The target was the excisionase of ICEBs1, a mobile genetic element found in Bacillota; the sequence used may be only one domain of the protein. Its site was a mostly helical surface with hydrophobic side chains and several basic residues.

Target sequence: MEFYQVDDVMKMLGISQSKAYGIIRDLNKELKAKGYIIINGKVPKIYFEERLYCSGSSKNSQKLKAAR

Starting nanobody (VHH): QLQLVESGGGLVQAGGSLRLSCTASGSADVMGWFRQGPGKEREFVAVINLRIGITYYVDSVKGRFTISRDNAKNTLYLQMNSLKSEDTAVYYCAAKVSTDGIAVEYWGKGTRVTVSS

Backbone model:
């Protein structure tokens, strides 16, 4: 399984190091709640990439709107 | 308000190449491409940090796709080579201007790419 590190997240999102650590921590909290083993300071690439357009509450709200 | 307009989609044979364009009405520090194939969720394809020129790609397109920017034209490109049928999708240009959170804020309407075998 491949991972992004904090430096990758900073560069991909154009954000500060402290904000990038926060995002990684929050995503890993979600993964840990789903029963995954996490690595501090890293996030699985596939999970991060999935969340790029689904951050926040409803991750499928644009799809539901379009389906109407 | 940032407006993104994609172009360059079309029908292409497998193994072929296509270049997508996205014209932006303003500046963003991070821009990228996403795609949505038939019956699939929208997925990340590529992103570029326009301040420092660093690029990232989803593994399935590495070595085949290249994201780039023409600063004079304020235009983002996606050069797609060695196209496969699984690359068939509507491709969306995307931009992030916020320095908070992970979310991409601006989306184009998309341009359709169909890869035939």
């Amino acid at each position: 399984m491949e991972f992004y590190q904090v430096d990758d997240v900073m560069k991909m999102l154009g954000i500060s190091q402290s904000k990038a650590y926060g995002i990684i921590r929050d995503l890993n909290k979600e993964l840990k709640a789903k029963g995954y083993i996490i690595i501090n300071g890293k996030v699985p690439k596939i999970y991060f990439e999935e969340r790029l357009y689904c951050s926040g509450s409803s991750k499928n709200s644009q799809k539901l709107k379009a389906a109407r | 308000q940032l407006q993104l307009v994609e172009s360059g989609g079309g029908l292409v044979q497998a193994g072929g190449s296509l270049r997508l364009s996205c014209t932006a009405s303003g500046s963003a520090d991070v821009m990228g491409w996403f795609r949505q194939g038939p019956g699939k969720e929208r997925e990340f394809v590529a992103v570029i940090n326009l301040r420092i020129g660093i690029t990232y790609y989803v593994d399935s397109v590495k070595g085949r796709f290249t994201i780039s920017r023409d600063n004079a034209k304020n235009t983002l490109y996606l050069q797609m080579n060695s196209l496969k049928s699984e690359d068939t999708a509507v491709y969306y240009c995307a931009a992030k201007v916020s320095t908070d959170g992970i979310a991409v804020e601006y989306w184009g309407k998309g341009t359709r790419v169909t890869v035939s075998s």

Numbering ran sequentially along each chain, not by an antibody scheme. At the start, binder Ile102 lay against target Leu13, Ile23, Phe48, Arg51 and Leu52, while binder Phe34, Arg42 and Trp107 gathered around target Tyr53. Binder Val47, Asn49, Ile52, Ile54 and Tyr56 met the stretch containing target Lys11 and Met12, and binder Asp100 paired with target Lys19. All structures and binding changes described here were computed, and none was measured at the bench.

The first candidate, Y56D, was predicted to impair binding severely. Binder Tyr56 had rested against target Tyr4, Asp8 and Met12 and hydrogen-bonded to Asp8. The variant could not be placed reliably, but aspartate removed the ring and would have put a negative charge near target Asp8, both plausible costs.

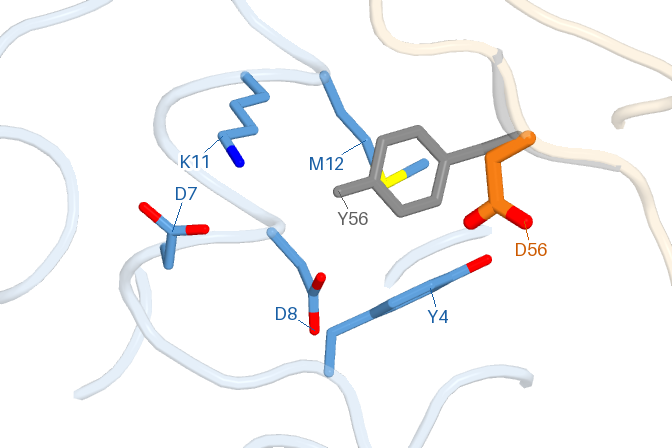
Y56D laid onto the starting pose near target Tyr4, Asp8 and Met12, with the old side chain gray, the new one orange and target residues blue. Throughout, dashed lines are the polar contacts of just the one model drawn; the discussion ignores those that don't recur across predictions.

T99V+D100Y+A103S was far less likely to bind than the starting design, by the model. Binder Thr99 and Ala103 had only grazed the target, whereas Asp100 had formed a salt bridge with target Lys19. Losing that charge pair was a reasonable suspect, though with no trustworthy structure and several substitutions at once, the cause stayed open.

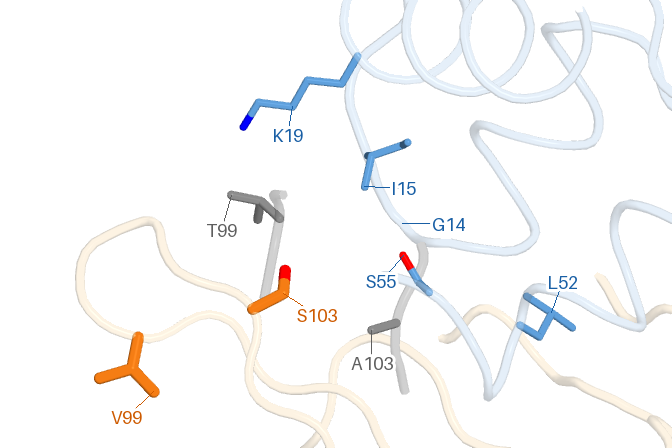
A103S and T99V overlaid on the starting pose, with target Gly14, Ile15, Lys19, Leu52 and Ser55.

With N49R+S98D+D100S, predicted affinity fell steeply. Binder Asn49 had hydrogen-bonded to the backbone of target Lys11, and binder Ser98 had brushed target Leu13. The new contacts were unresolved. A long, positive arginine may have suited the area around that lysine poorly, and serine at position 100 could not keep the salt bridge.

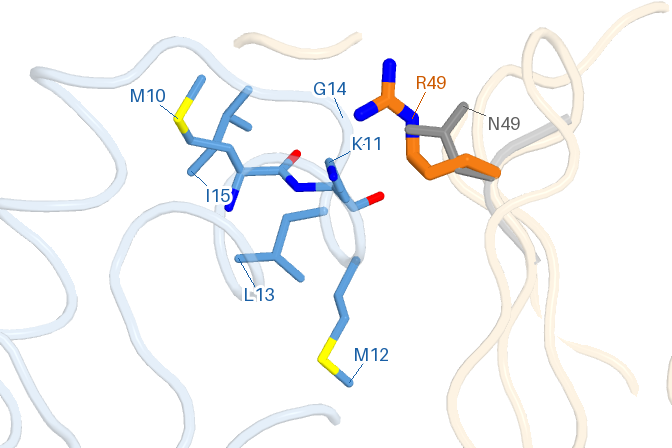
N49R on the starting pose, beside the target stretch from Met10 to Ile15.

Y56R greatly underperformed the starting design in silico. In principle arginine could have paired with target Asp8, the hydrogen-bond partner of binder Tyr56, but no convincing complex emerged. Since both charges had now fared badly, the position seemed to depend on tyrosine's particular shape and bonding.

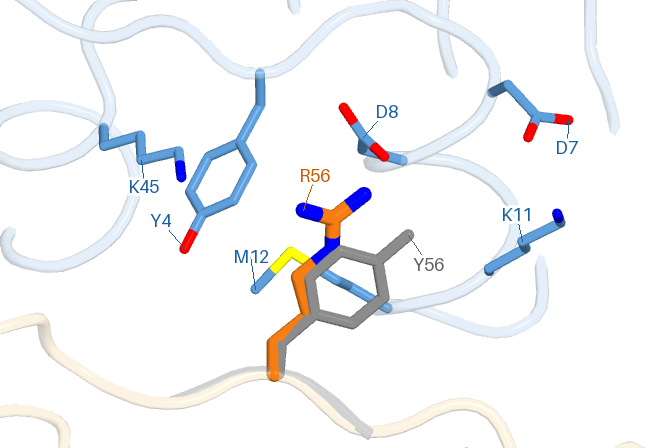
Y56R placed on the starting pose among target Tyr4, Asp7, Asp8, Lys11 and Met12.

The substitution I52F was predicted to diminish binding. Binder Ile52 had leaned on target Lys11, a residue whose hydrocarbon stem offers a narrow nonpolar surface. A broad, rigid ring may have fitted there less well, although the variant's placement was too uncertain to show it.

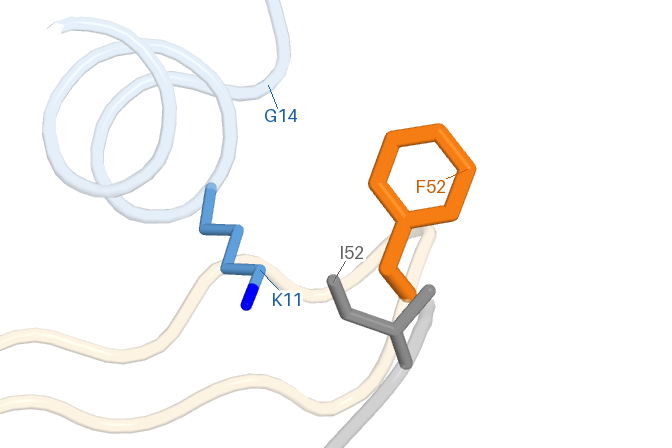
I52F with target Lys11 and Gly14.

A103P made the nanobody much less likely to bind, by the model. Binder Ala103 had made only glancing contact with target Leu52 and Ser55, and the variant had no dependable pose, so contacts did not explain the result. Proline restricts the backbone and lacks an amide hydrogen, which might have distorted the loop carrying binder Ile102.

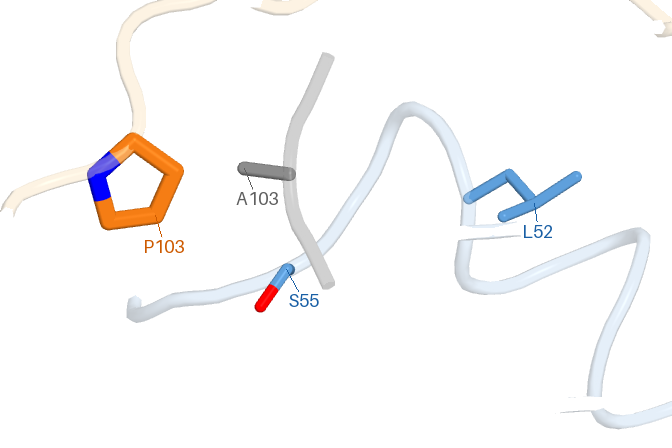
A103P superimposed on the starting pose near target Leu52 and Ser55.

Next came I52V+T99S+A103P, which underperformed by a wide margin in silico. It shortened the binder side chain lying against target Lys11 and trimmed the lightly engaged binder Thr99; where the new residues sat was unclear. The proline had been very costly alone and could have accounted for the loss.

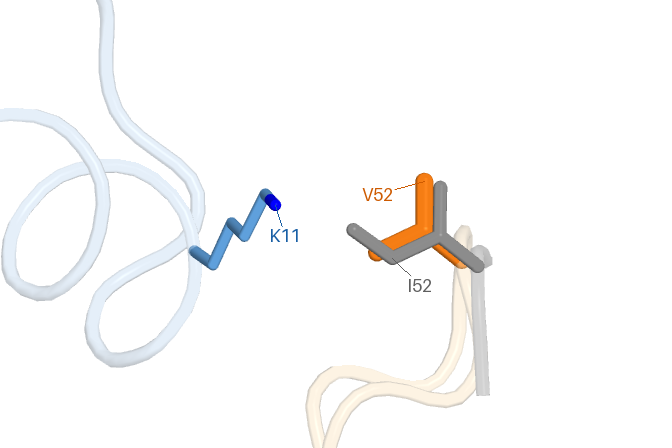
I52V laid onto the starting pose next to target Lys11.

For N49R+D100Y+I102F, predicted affinity dropped sharply. These substitutions altered the hydrogen-bond partner of the target Lys11 backbone, removed the charge facing target Lys19, and enlarged the isoleucine nestled among target Leu13, Ile23, Phe48 and Leu52. Without a reliable complex, any of them could have been responsible.

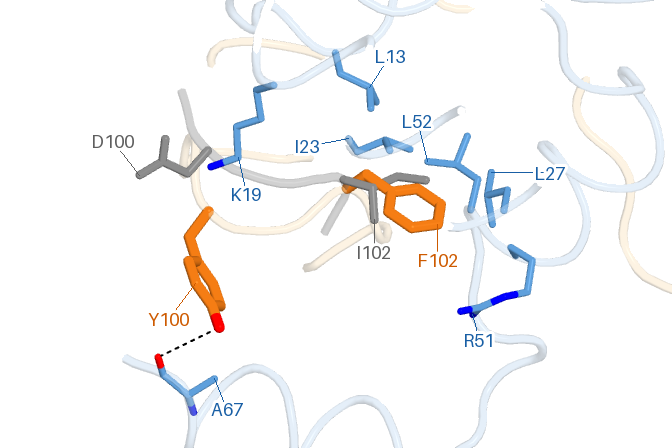
I102F and D100Y with target Leu13, Lys19, Ile23, Leu27, Arg51 and Leu52.

I54V was predicted to improve binding and became the running best. Binder Val54, one carbon smaller than isoleucine, kept the contact with target Lys11, and binder Tyr56 now reached that lysine too. The smaller branched side chain may have let its neighbor settle closer. In this model, binder Thr99 also hydrogen-bonded to target Lys19, while binder Val104 only skimmed target Leu52, with which it had shared a backbone hydrogen bond. I54V was carried forward.

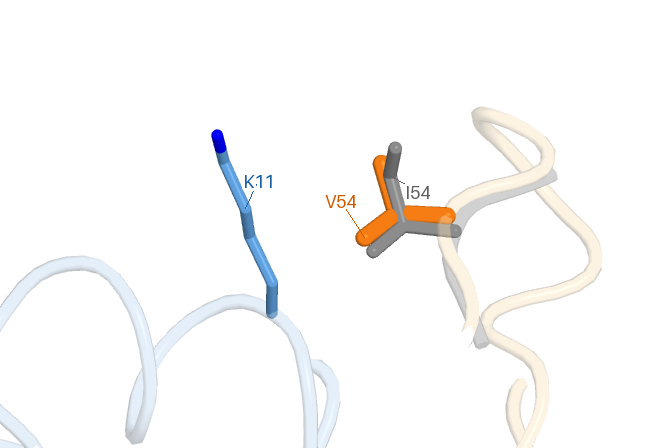
I54V beside target Lys11.

On that background, V47Y+T99Q+A103L was predicted to diminish binding greatly. Binder Val47 had sat against target Met12, where tyrosine may have been too bulky, and glutamine may have upset the bonding between binder Thr99 and target Lys19. Binder Ala103 had had little contact to lose. The model gave no firm arrangement, and the effects could not be separated.

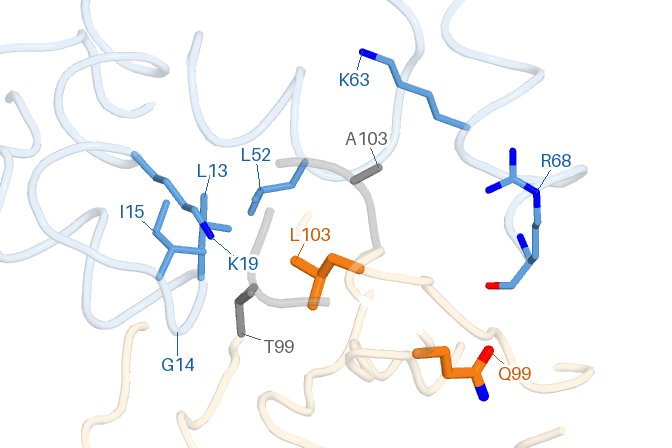
A103L and T99Q on the running best's pose, with target Leu13, Gly14, Ile15, Lys19 and Leu52.

T99S+D100S+A103P fell far short of the running best in silico, and its geometry was uncertain. Binder Thr99 and Asp100 had both held target Lys19, by hydrogen bonding and by charge respectively. Serines offered hydroxyls but no charge, and the proline that had been harmful in the starting design was present again.

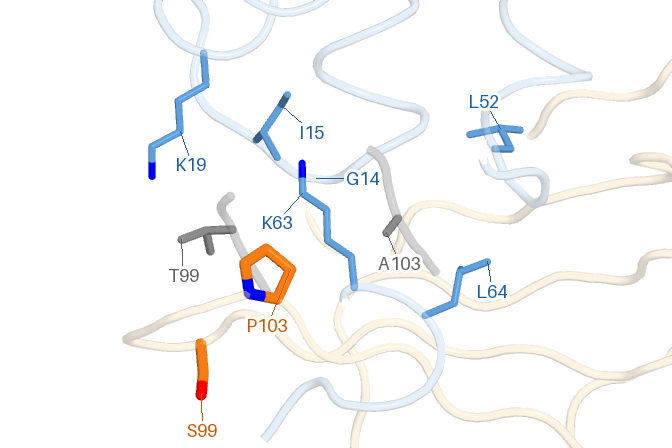
A103P and T99S overlaid on the running best's pose near target Gly14, Ile15, Lys19 and Leu52.

T99S alone left predicted affinity essentially unchanged and was not kept. Binder Thr99 had hydrogen-bonded to target Lys19 through both backbone and side chain, whereas Ser99 merely brushed target Ile15. Those bonds therefore appeared dispensable, which pointed to the other substitutions as the trouble in the preceding candidate.

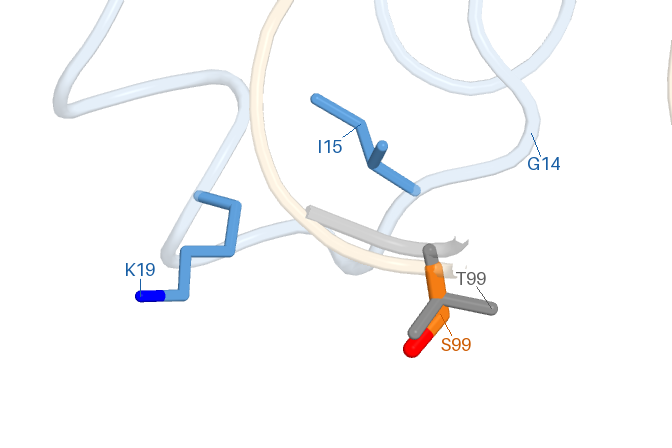
T99S with target Gly14, Ile15 and Lys19.

By the model, T99V+G101P+I102F was far less likely to bind. Binder Gly101 had lain just within reach of target Leu13, Ile15 and Ile23, with binder Ile102 set into the adjoining hydrophobic patch. No credible pose resulted. Exchanging flexible glycine for proline could have reshaped the loop, and phenylalanine could have crowded the patch; valine also removed the hydroxyl at position 99.

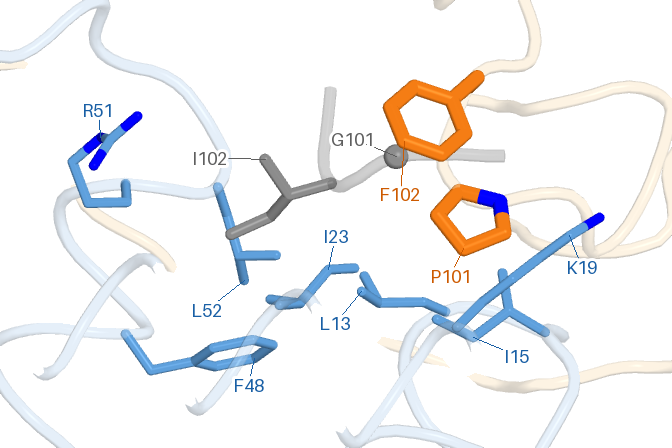
I102F and G101P on the running best's pose amid target Leu13, Ile15, Ile23, Phe48 and Leu52.

N49D+I52D+K96W brought a large fall in predicted affinity. Binder Asn49 and Ile52 had engaged target Lys11, and binder Lys96 had lain along target Leu13 and hydrogen-bonded to its backbone. The replacements could not be located with confidence. Acids near a lysine might look attractive, but aspartate cannot donate a hydrogen bond to a backbone carbonyl or match isoleucine's packing, and tryptophan added considerable bulk.

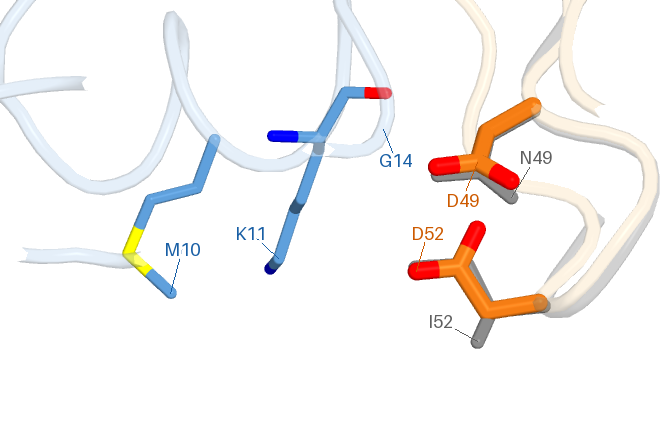
N49D and I52D laid onto the running best's pose by target Met10, Lys11 and Gly14.

The candidate V47R+V54W+V104F was predicted to impair binding heavily. The binder valines had touched target Met12, Lys11 and, faintly, Leu52, in that order. Each became much larger, and no well-defined complex formed in the model. Crowding at positions 47 and 54 was a possible reason, though no substitution was isolated.

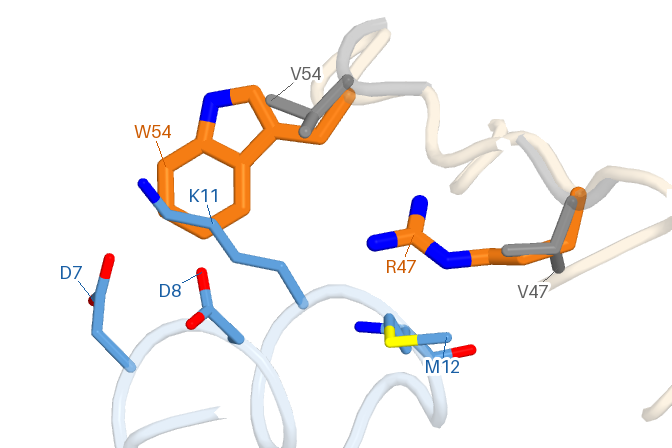
V47R and V54W on the running best's pose, facing target Asp7, Asp8, Lys11 and Met12.

Y56F strongly underperformed in silico. In the running best, binder Tyr56 contacted target Tyr4, Asp8, Lys11 and Met12 and hydrogen-bonded to Asp8. Phenylalanine lacked only the hydroxyl, yet the model could no longer settle on a pose. This suggested that the ring alone was insufficient and that the hydroxyl helped anchor this arrangement.

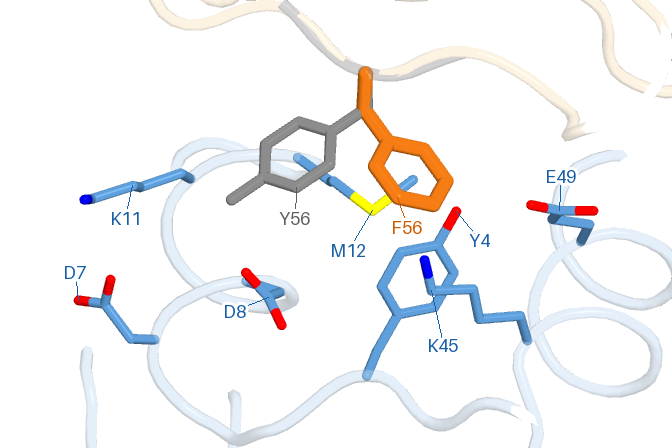
Y56F superimposed on the running best's pose, with target Tyr4, Asp8, Lys11 and Met12.

When Y56R was tried with Val54 in place, predicted affinity again fell a long way. As before, there were no reliable new contacts to inspect. A flexible cation apparently could not reproduce the way tyrosine both covered target Met12 and bonded to target Asp8.

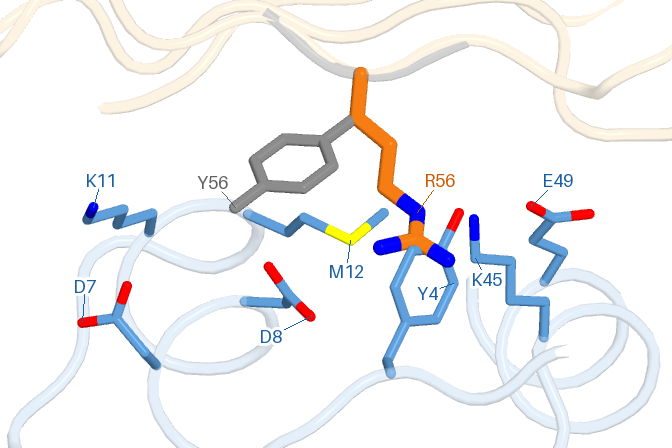
Y56R on the running best's pose near target Tyr4, Asp8, Met12, Lys45 and Glu49.

Y56D on the same background was much less likely to bind, by the model, and its placement was doubtful. Lost packing and repulsion from target Asp8 remained plausible causes. Taken together, the replacements of binder Tyr56 suggested that this pose needed the ring and the hydroxyl in combination.

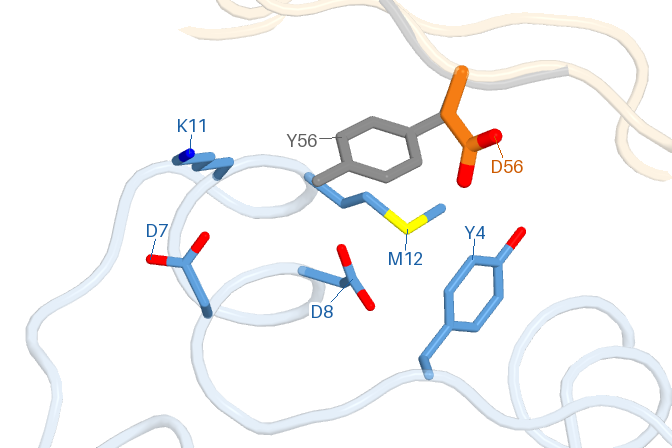
Y56D overlaid on the running best's pose beside target Tyr4, Asp7, Asp8, Lys11 and Met12.

T99S+A103L+V104Y was predicted to boost binding greatly and became the running best. Binder Ala103 and Val104 had hardly reached target Leu52. Now Leu103 rested on target Cys54, while Tyr104 lay against target Leu52, shared a backbone hydrogen bond with it, and hydrogen-bonded to the backbone of target Met12. Binder Ser99 gave up the bonds to target Lys19 and lightly touched target Leu13 and Ile15. Because T99S alone had been neutral, the gain probably came from the larger side chain at 103, 104 or both. A103L and an aromatic at 104 had each appeared in a losing candidate, but alongside other changes, including bulky replacements of binder Val47.

The pose also shifted. Binder Phe44 gained target Lys11 and left Glu49, binder Val47 met target Gly14, and binder Asn49 hydrogen-bonded to that glycine's backbone. Binder Val30 lost contact with target Met12 and Leu13. Some of the predicted gain may have reflected this reseating.

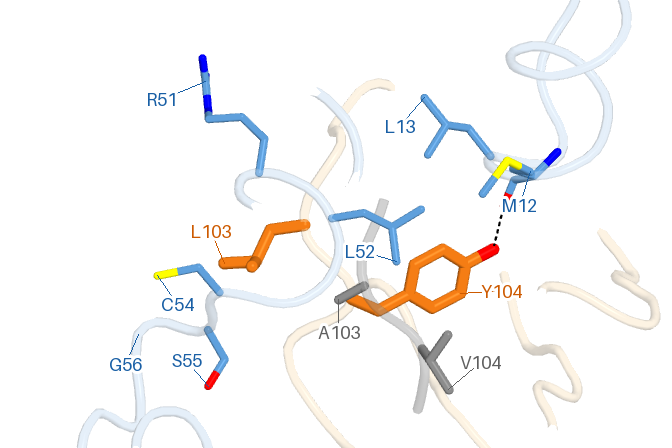
A103L and V104Y with target Met12, Leu13, Arg51, Leu52 and Cys54.

The best design overall was thus I54V+T99S+A103L+V104Y, which far outperformed the starting nanobody in silico and had a confidently modelled interface.

Final sequence: QLQLVESGGGLVQAGGSLRLSCTASGSADVMGWFRQGPGKEREFVAVINLRIGVTYYVDSVKGRFTISRDNAKNTLYLQMNSLKSEDTAVYYCAAKVSSDGILYEYWGKGTRVTVSS

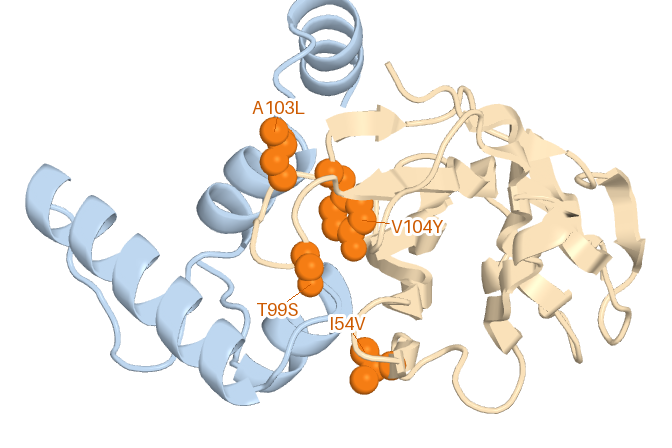
The whole final complex, with the target pale blue, the binder pale orange and the side chains that differ from the start as orange spheres.

The predictions favored a binder that covered the target's hydrophobic surface and added hydrogen bonds to its exposed backbone. Binder Ile102 supplied a branched aliphatic side chain for target Leu13, Ile23, Leu27, Phe48, Arg51 and Leu52. Beside it, leucine at 103 and tyrosine at 104 were favored together, the first reaching target Cys54 and the second bridging target Leu52 and Met12. Binder Phe34, Arg42 and Trp107 surrounded target Tyr53 in both the starting and final models, though they were never varied.

Around that core, the favored design kept hydrogen-bond donors at binder Asn49 and Lys96 for the backbone of target Gly14 and Leu13, and acids at binder Asp100 and Asp59 for target Lys19 and Lys11. Valine was preferred over isoleucine at binder position 54, and either serine or threonine served at 99. Tyrosine beat every alternative tried at 56, with the caveat that those comparisons preceded the shift, after which it lay against target Met10, Lys11 and Gly14 and no longer bonded to Asp8.

The predictions argued most directly against replacing binder Tyr56, placing proline at 103, or placing phenylalanine at 52. Less certainly, because these changes appeared only in combinations, they disfavored removing the charge at 100, putting phenylalanine at 102, replacing the donors at 49 and 96, and adding bulk at 47 or 54.